Interviewer: The target is a NIPSNAP family protein from an Actinomycetes bacterium: MKTTQLRRYEIQPGAMDAFVEWFSGPLVTARTAHGFHPESAFVDSRENLFFWVVSHEGAEDEFLAAEKIYEESAERALAFESYPGTITAKQASIVRPIPV

The starting antibody Fv is: VH: EVQLQQSGPELVQPGASVKISCKTSGYTYILYIIHWVKQSHGKSLEWIGGIDPEDGHISYKQSFKDKATLTVDKSSSTAYMELNSLTSEDSAVYYCATNSGAYWGQGTLVTVSA VL: DILLTQSPAILSVSPGERVSFSCRASQSIEEYLHWFQQRINGSPRLLIEYATRLASGIPSRFSGSGSGTDFTLTINSVESEDIADYYCQQIYAGPLTFGSGTKLEIK

How does it sit?

Designer: It has no reliably predicted placement. All structures and outcomes here are computed, not measured. H: and L: mark the heavy and light chains, target residues have no prefix, and numbering is sequential along each chain. Each design is compared with the reference, the best so far.

Interviewer: Judge H:I33T, in CDR-H1: does binding drop?

Designer: Yes, predicted binding drops. Neither version docks convincingly, so contacts cannot explain why.

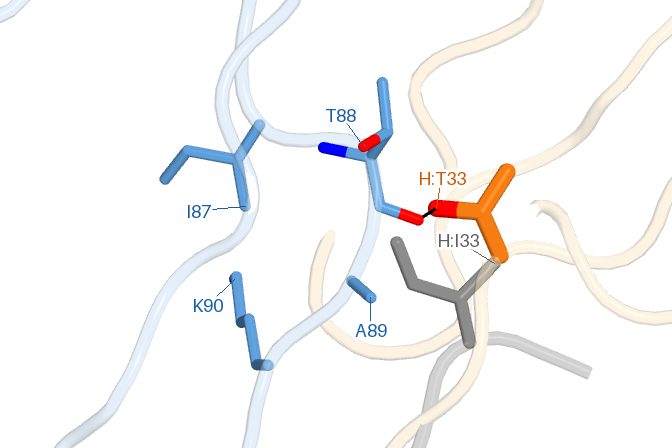
H:I33T near target I87 to K90, with the old side chain gray, the new orange and target residues blue. Throughout, dashed lines are the polar contacts of just the one model drawn; some don't hold up in repeat predictions, and the text doesn't count them.

Interviewer: Do H:I30T, H:H57Y and L:G94P reduce affinity?

Designer: No, they raise predicted affinity, making this the reference. A defined pose appears: H:T30 hydrogen-bonds to Q91, H:Y57 in CDR-H2 lies against Y83 and G85, and L:P94 in CDR-L3 meets Q12. Proline may stiffen its loop, but the three share the credit.

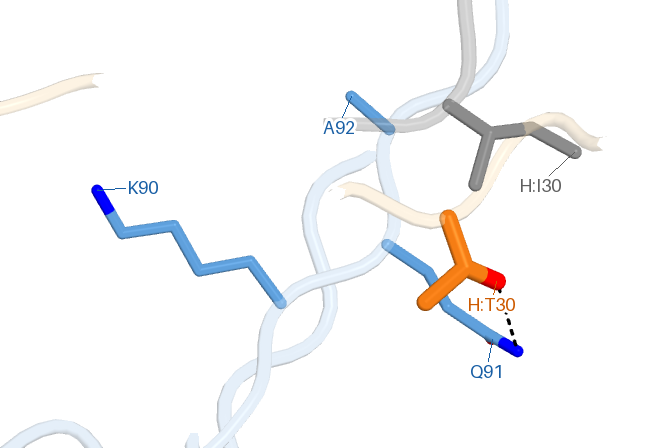
H:I30T beside target K90, Q91 and A92.

Interviewer: With H:N99L and L:R53Y, would binding suffer?

Designer: Yes, in the model, and the pose becomes uncertain. In the reference, H:N99 in CDR-H3 touches T88 and L:R53 in CDR-L2 forms a salt bridge with E47. Either polar side chain could be missed.

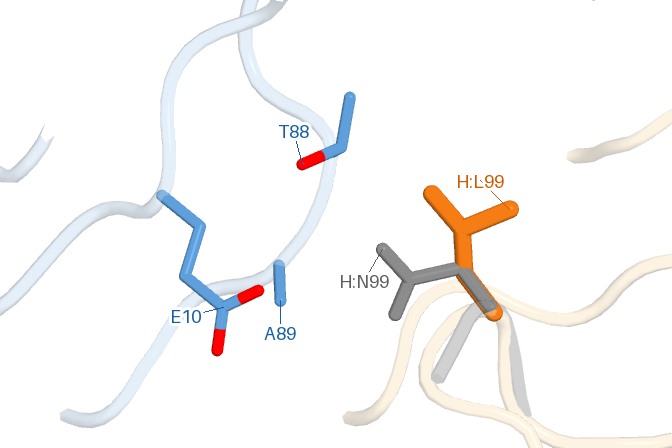
H:N99L overlaid on the earlier pose, near target E10, T88 and A89.

Interviewer: Take H:Y29F, H:I33V and L:Y50H: does binding drop?

Designer: Yes, the prediction falls sharply, with no dependable pose. H:Y29 only grazes the target in the reference, but H:I33 rests on T88 and L:Y50 hydrogen-bonds to E10. The shorter replacements may not reach those strand residues.

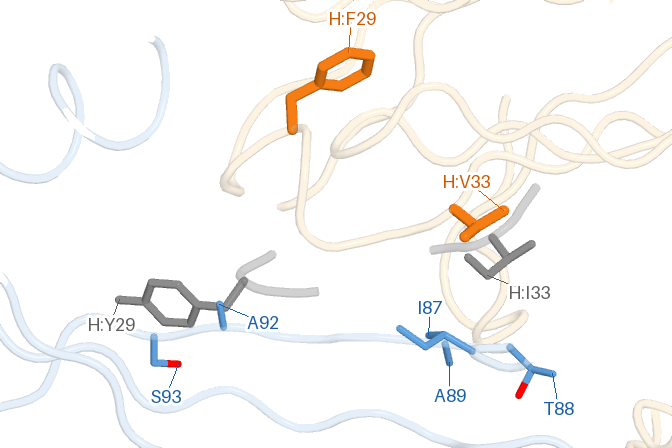
H:I33V and H:Y29F with target I87, T88, A89, A92 and S93.

Interviewer: Do H:I33A and H:D52S reduce affinity?

Designer: Yes, computed affinity falls and the placement is unclear. Alanine removes most of the side chain that meets T88, and serine lacks the charge for H:D52's salt bridge with K90.

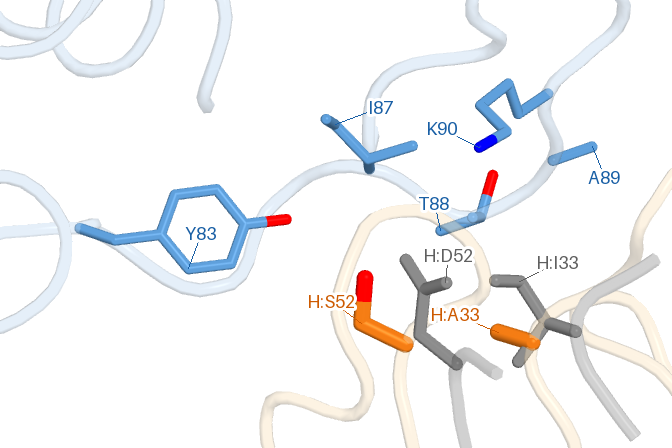
H:I33A and H:D52S near target Y83 and I87 to K90.

Interviewer: Would binding suffer with H:D52G and L:I91V?

Designer: Yes, heavily, by prediction, and again no pose is secure. L:I91 merely brushes P13, so losing the acid that pairs with K90 seems the likelier cause.

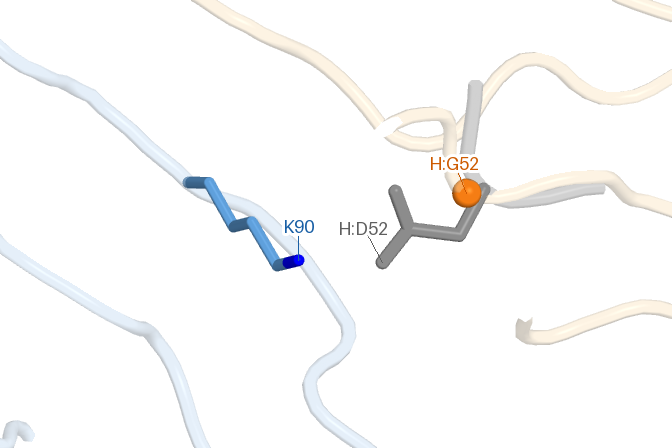
H:D52G beside target K90.

Interviewer: Judge H:L31V, H:D55N and L:Y92W: does binding drop?

Designer: No, modelled binding climbs, and this becomes the reference. H:V31 trades a backbone hydrogen bond with K90 for packing along K90, Q91 and A92, while H:N99 gains a bond to K90's backbone. H:N55 keeps F80 but gives up a salt bridge to K90, L:W92 stays on P13, and H:T30 loses its packing on Q91. No substitution is isolated.

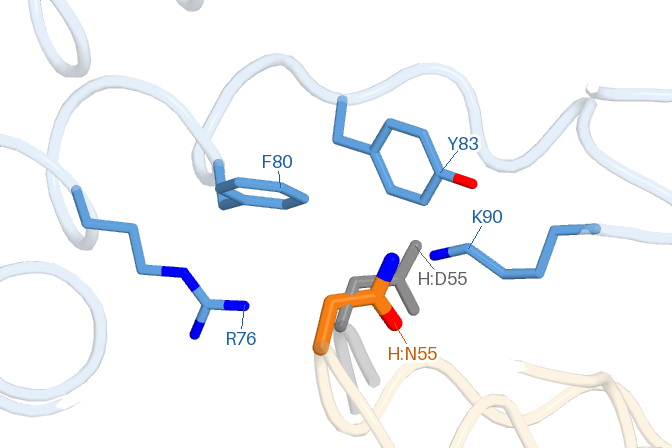
H:D55N among target R76, F80, Y83 and K90.

Interviewer: Does reverting with H:V31L and L:W92Y reduce affinity?

Designer: Yes, it reduces expected affinity. Leucine loses Q91, and H:I33 exchanges K90 for T88, while tyrosine still meets P13. Compact valine may fit the strand better, or the larger tryptophan may cover proline better.

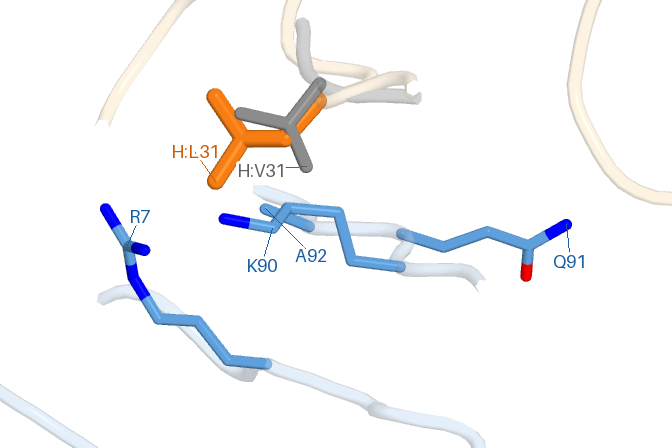
H:V31L near target R7, K90, Q91 and A92.

Interviewer: If H:V31L came with L:P94L, would binding suffer?

Designer: Yes, a large loss is predicted. H:L31 retains only K90, and L:L94 leaves Q12. H:D52's packing on K90 and H:N99's bond to its backbone also go, so both chains appear to loosen.

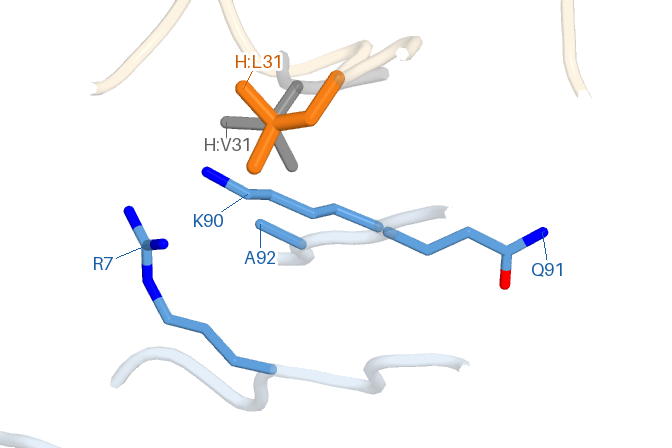
H:V31L with target R7, K90, Q91 and A92.

Interviewer: Consider H:N55D, L:W92Y and L:P94G: does binding drop?

Designer: Yes, steeply, in the prediction. H:D55 regains the K90 salt bridge and its backbone bonds to R76, while H:T30 bonds to A92. L:Y92 keeps P13, but L:G94 hardly reaches Q12. A floppier CDR-L3 may outweigh the added polar contacts.

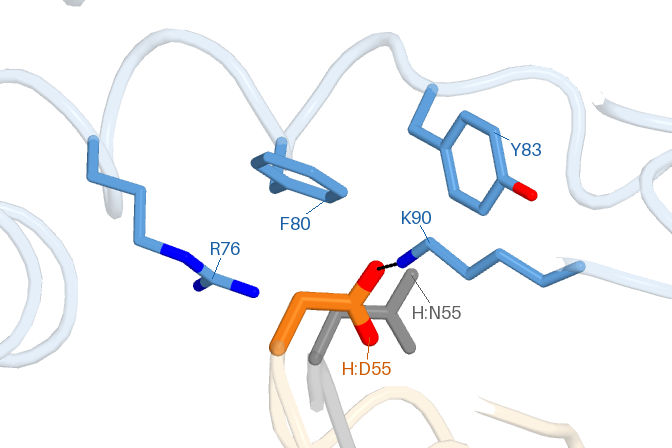
H:N55D beside target R76, F80, Y83 and K90.

Interviewer: Does H:N99G alone reduce affinity?

Designer: Yes, it greatly reduces predicted affinity. Glycine loses both the packing on A89 and the bond to K90's backbone. H:T30 and H:V31 gain hydrogen bonds, but H:V31 slips off Q91 and A92, and H:I33 off A89. The asparagine amide probably aligns the heavy chain with this strand.

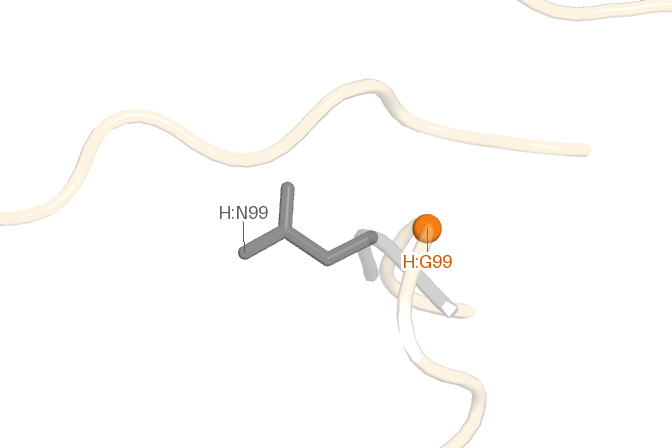
H:N99G with the earlier binder overlaid on the new pose and no target residue near enough to draw.

Interviewer: Would binding suffer with just H:V31N?

Designer: Yes, modelled binding suffers. Valine's packing along K90 to A92 gives way to glancing contacts there and with Q5 and R7. This spot seems to prefer a nonpolar side chain.

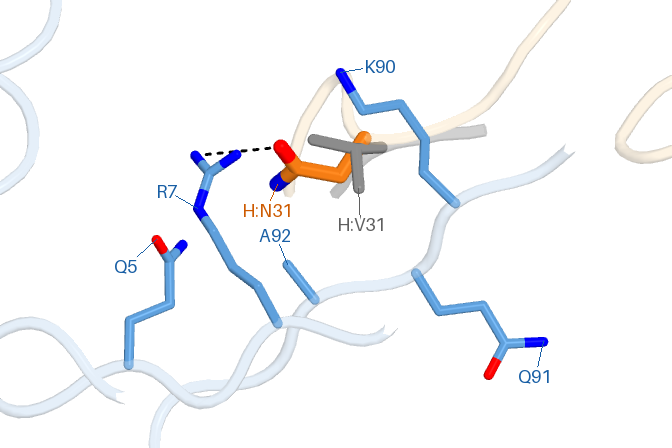
H:V31N among target Q5, R7, K90, Q91 and A92.

Interviewer: Judge H:V31E, H:Y57V and L:A93Q: does binding drop?

Designer: Yes, predicted binding plunges. H:E31 gives up valine's packing and sits near the like-charged E67, and H:V57 keeps Y83 but loses G85. Position L:93 skims Q12 either way. A new H:T30 bond to A92 and an H:E54 salt bridge with target R31 apparently cannot compensate.

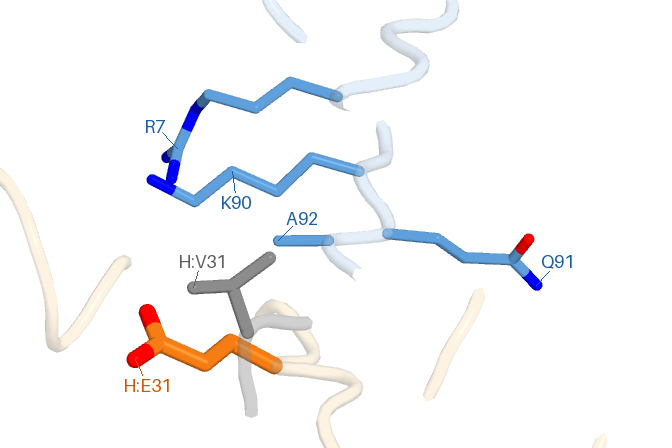
H:V31E near target R7, K90, Q91 and A92.

Interviewer: Do H:Y32F and L:W92K reduce affinity?

Designer: Yes, computed affinity falls a long way, and the pose shifts. H:F32 loses a faint touch on K90, and L:K92 only grazes Q12 to G14, lacking a flat ring to lay on P13. H:V31 loses its strand packing, though it and H:T30 gain hydrogen bonds.

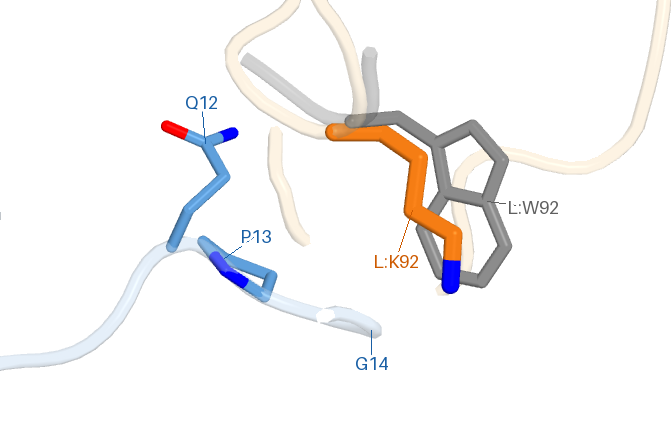
L:W92K with target Q12, P13 and G14, the earlier binder overlaid on the new pose.

Interviewer: With H:I58A and L:E31S, would binding suffer?

Designer: No, binding is predicted to improve, giving a new reference. Neither position, in CDR-H2 and CDR-L1 respectively, holds the target before or after. H:I33 adds packing on T88, so the effect may be indirect.

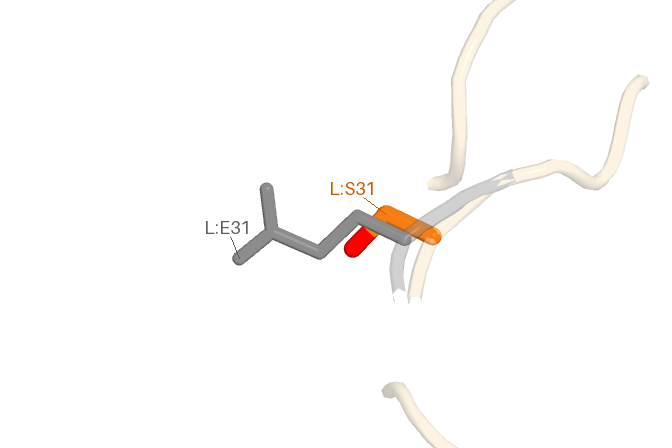
L:E31S, with no target residue near enough to draw.

Interviewer: Judge L:L96S: does binding drop?

Designer: No, expected binding climbs, and this takes over as the reference. Neither leucine nor serine makes a lasting target contact, yet H:H35 now hydrogen-bonds to T88's backbone and L:W92's backbone to Q12. A smaller residue in CDR-L3 may let neighbouring loops settle closer.

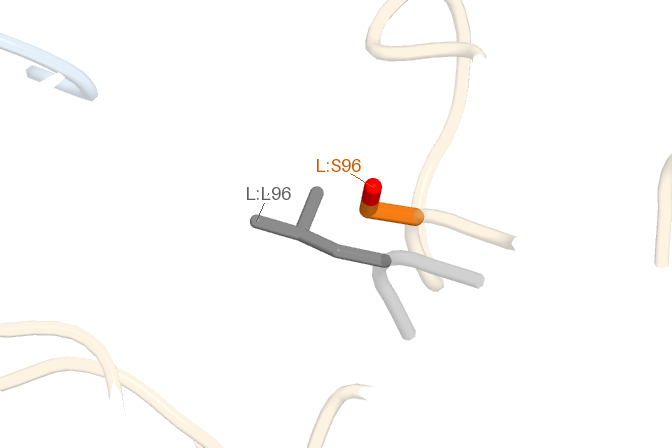
L:L96S, with no target residue within drawing range.

Interviewer: Which design is best overall?

Designer: That one, with a confident modelled interface and far better predicted binding than the start. It carries H:I30T, H:L31V, H:D55N, H:H57Y, H:I58A, L:E31S, L:Y92W, L:G94P and L:L96S: VH: EVQLQQSGPELVQPGASVKISCKTSGYTYTVYIIHWVKQSHGKSLEWIGGIDPENGYASYKQSFKDKATLTVDKSSSTAYMELNSLTSEDSAVYYCATNSGAYWGQGTLVTVSA VL: DILLTQSPAILSVSPGERVSFSCRASQSIESYLHWFQQRINGSPRLLIEYATRLASGIPSRFSGSGSGTDFTLTINSVESEDIADYYCQQIWAPPSTFGSGTKLEIK

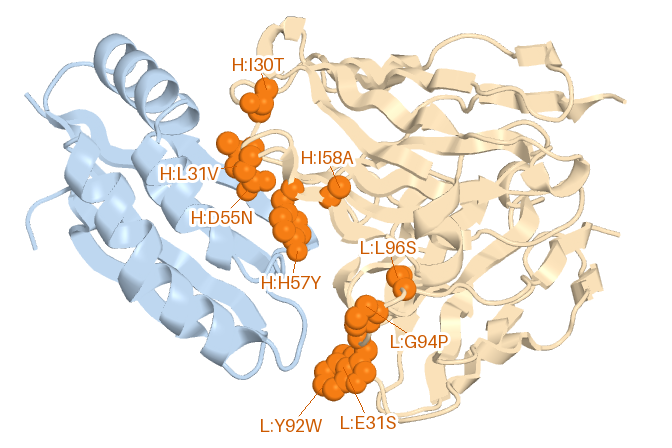
The whole final complex, target pale blue and binder pale orange, with side chains that differ from the start as orange spheres.

Interviewer: What does this target want from a binder?

Designer: The predictions favor a close fit along the T88 to A92 strand: compact nonpolar H:V31, bulkier H:I33, polar H:H35 and H:N99 bonding to its backbone, and acidic H:D52 paired with K90. Around that core, H:Y57 covers Y83 and G85, H:N55 meets F80, H:Y29 bonds to E60, and H:E54 and H:K74 add salt bridges.

On the light chain, they favor rings against the Q12 and P13 loop, through L:W92, L:P94 and L:Y32, plus L:Y50 bonding to E10 and a small serine at L:96.

They disfavor polar or acidic residues at H:31, shrinking H:33, stripping H:99's amide or H:52's charge, and replacing the CDR-L3 tryptophan or proline. The evidence is clearest for H:31, H:99 and L:96, each changed alone in a well-defined pose; most of the rest comes from grouped substitutions or modelled contacts.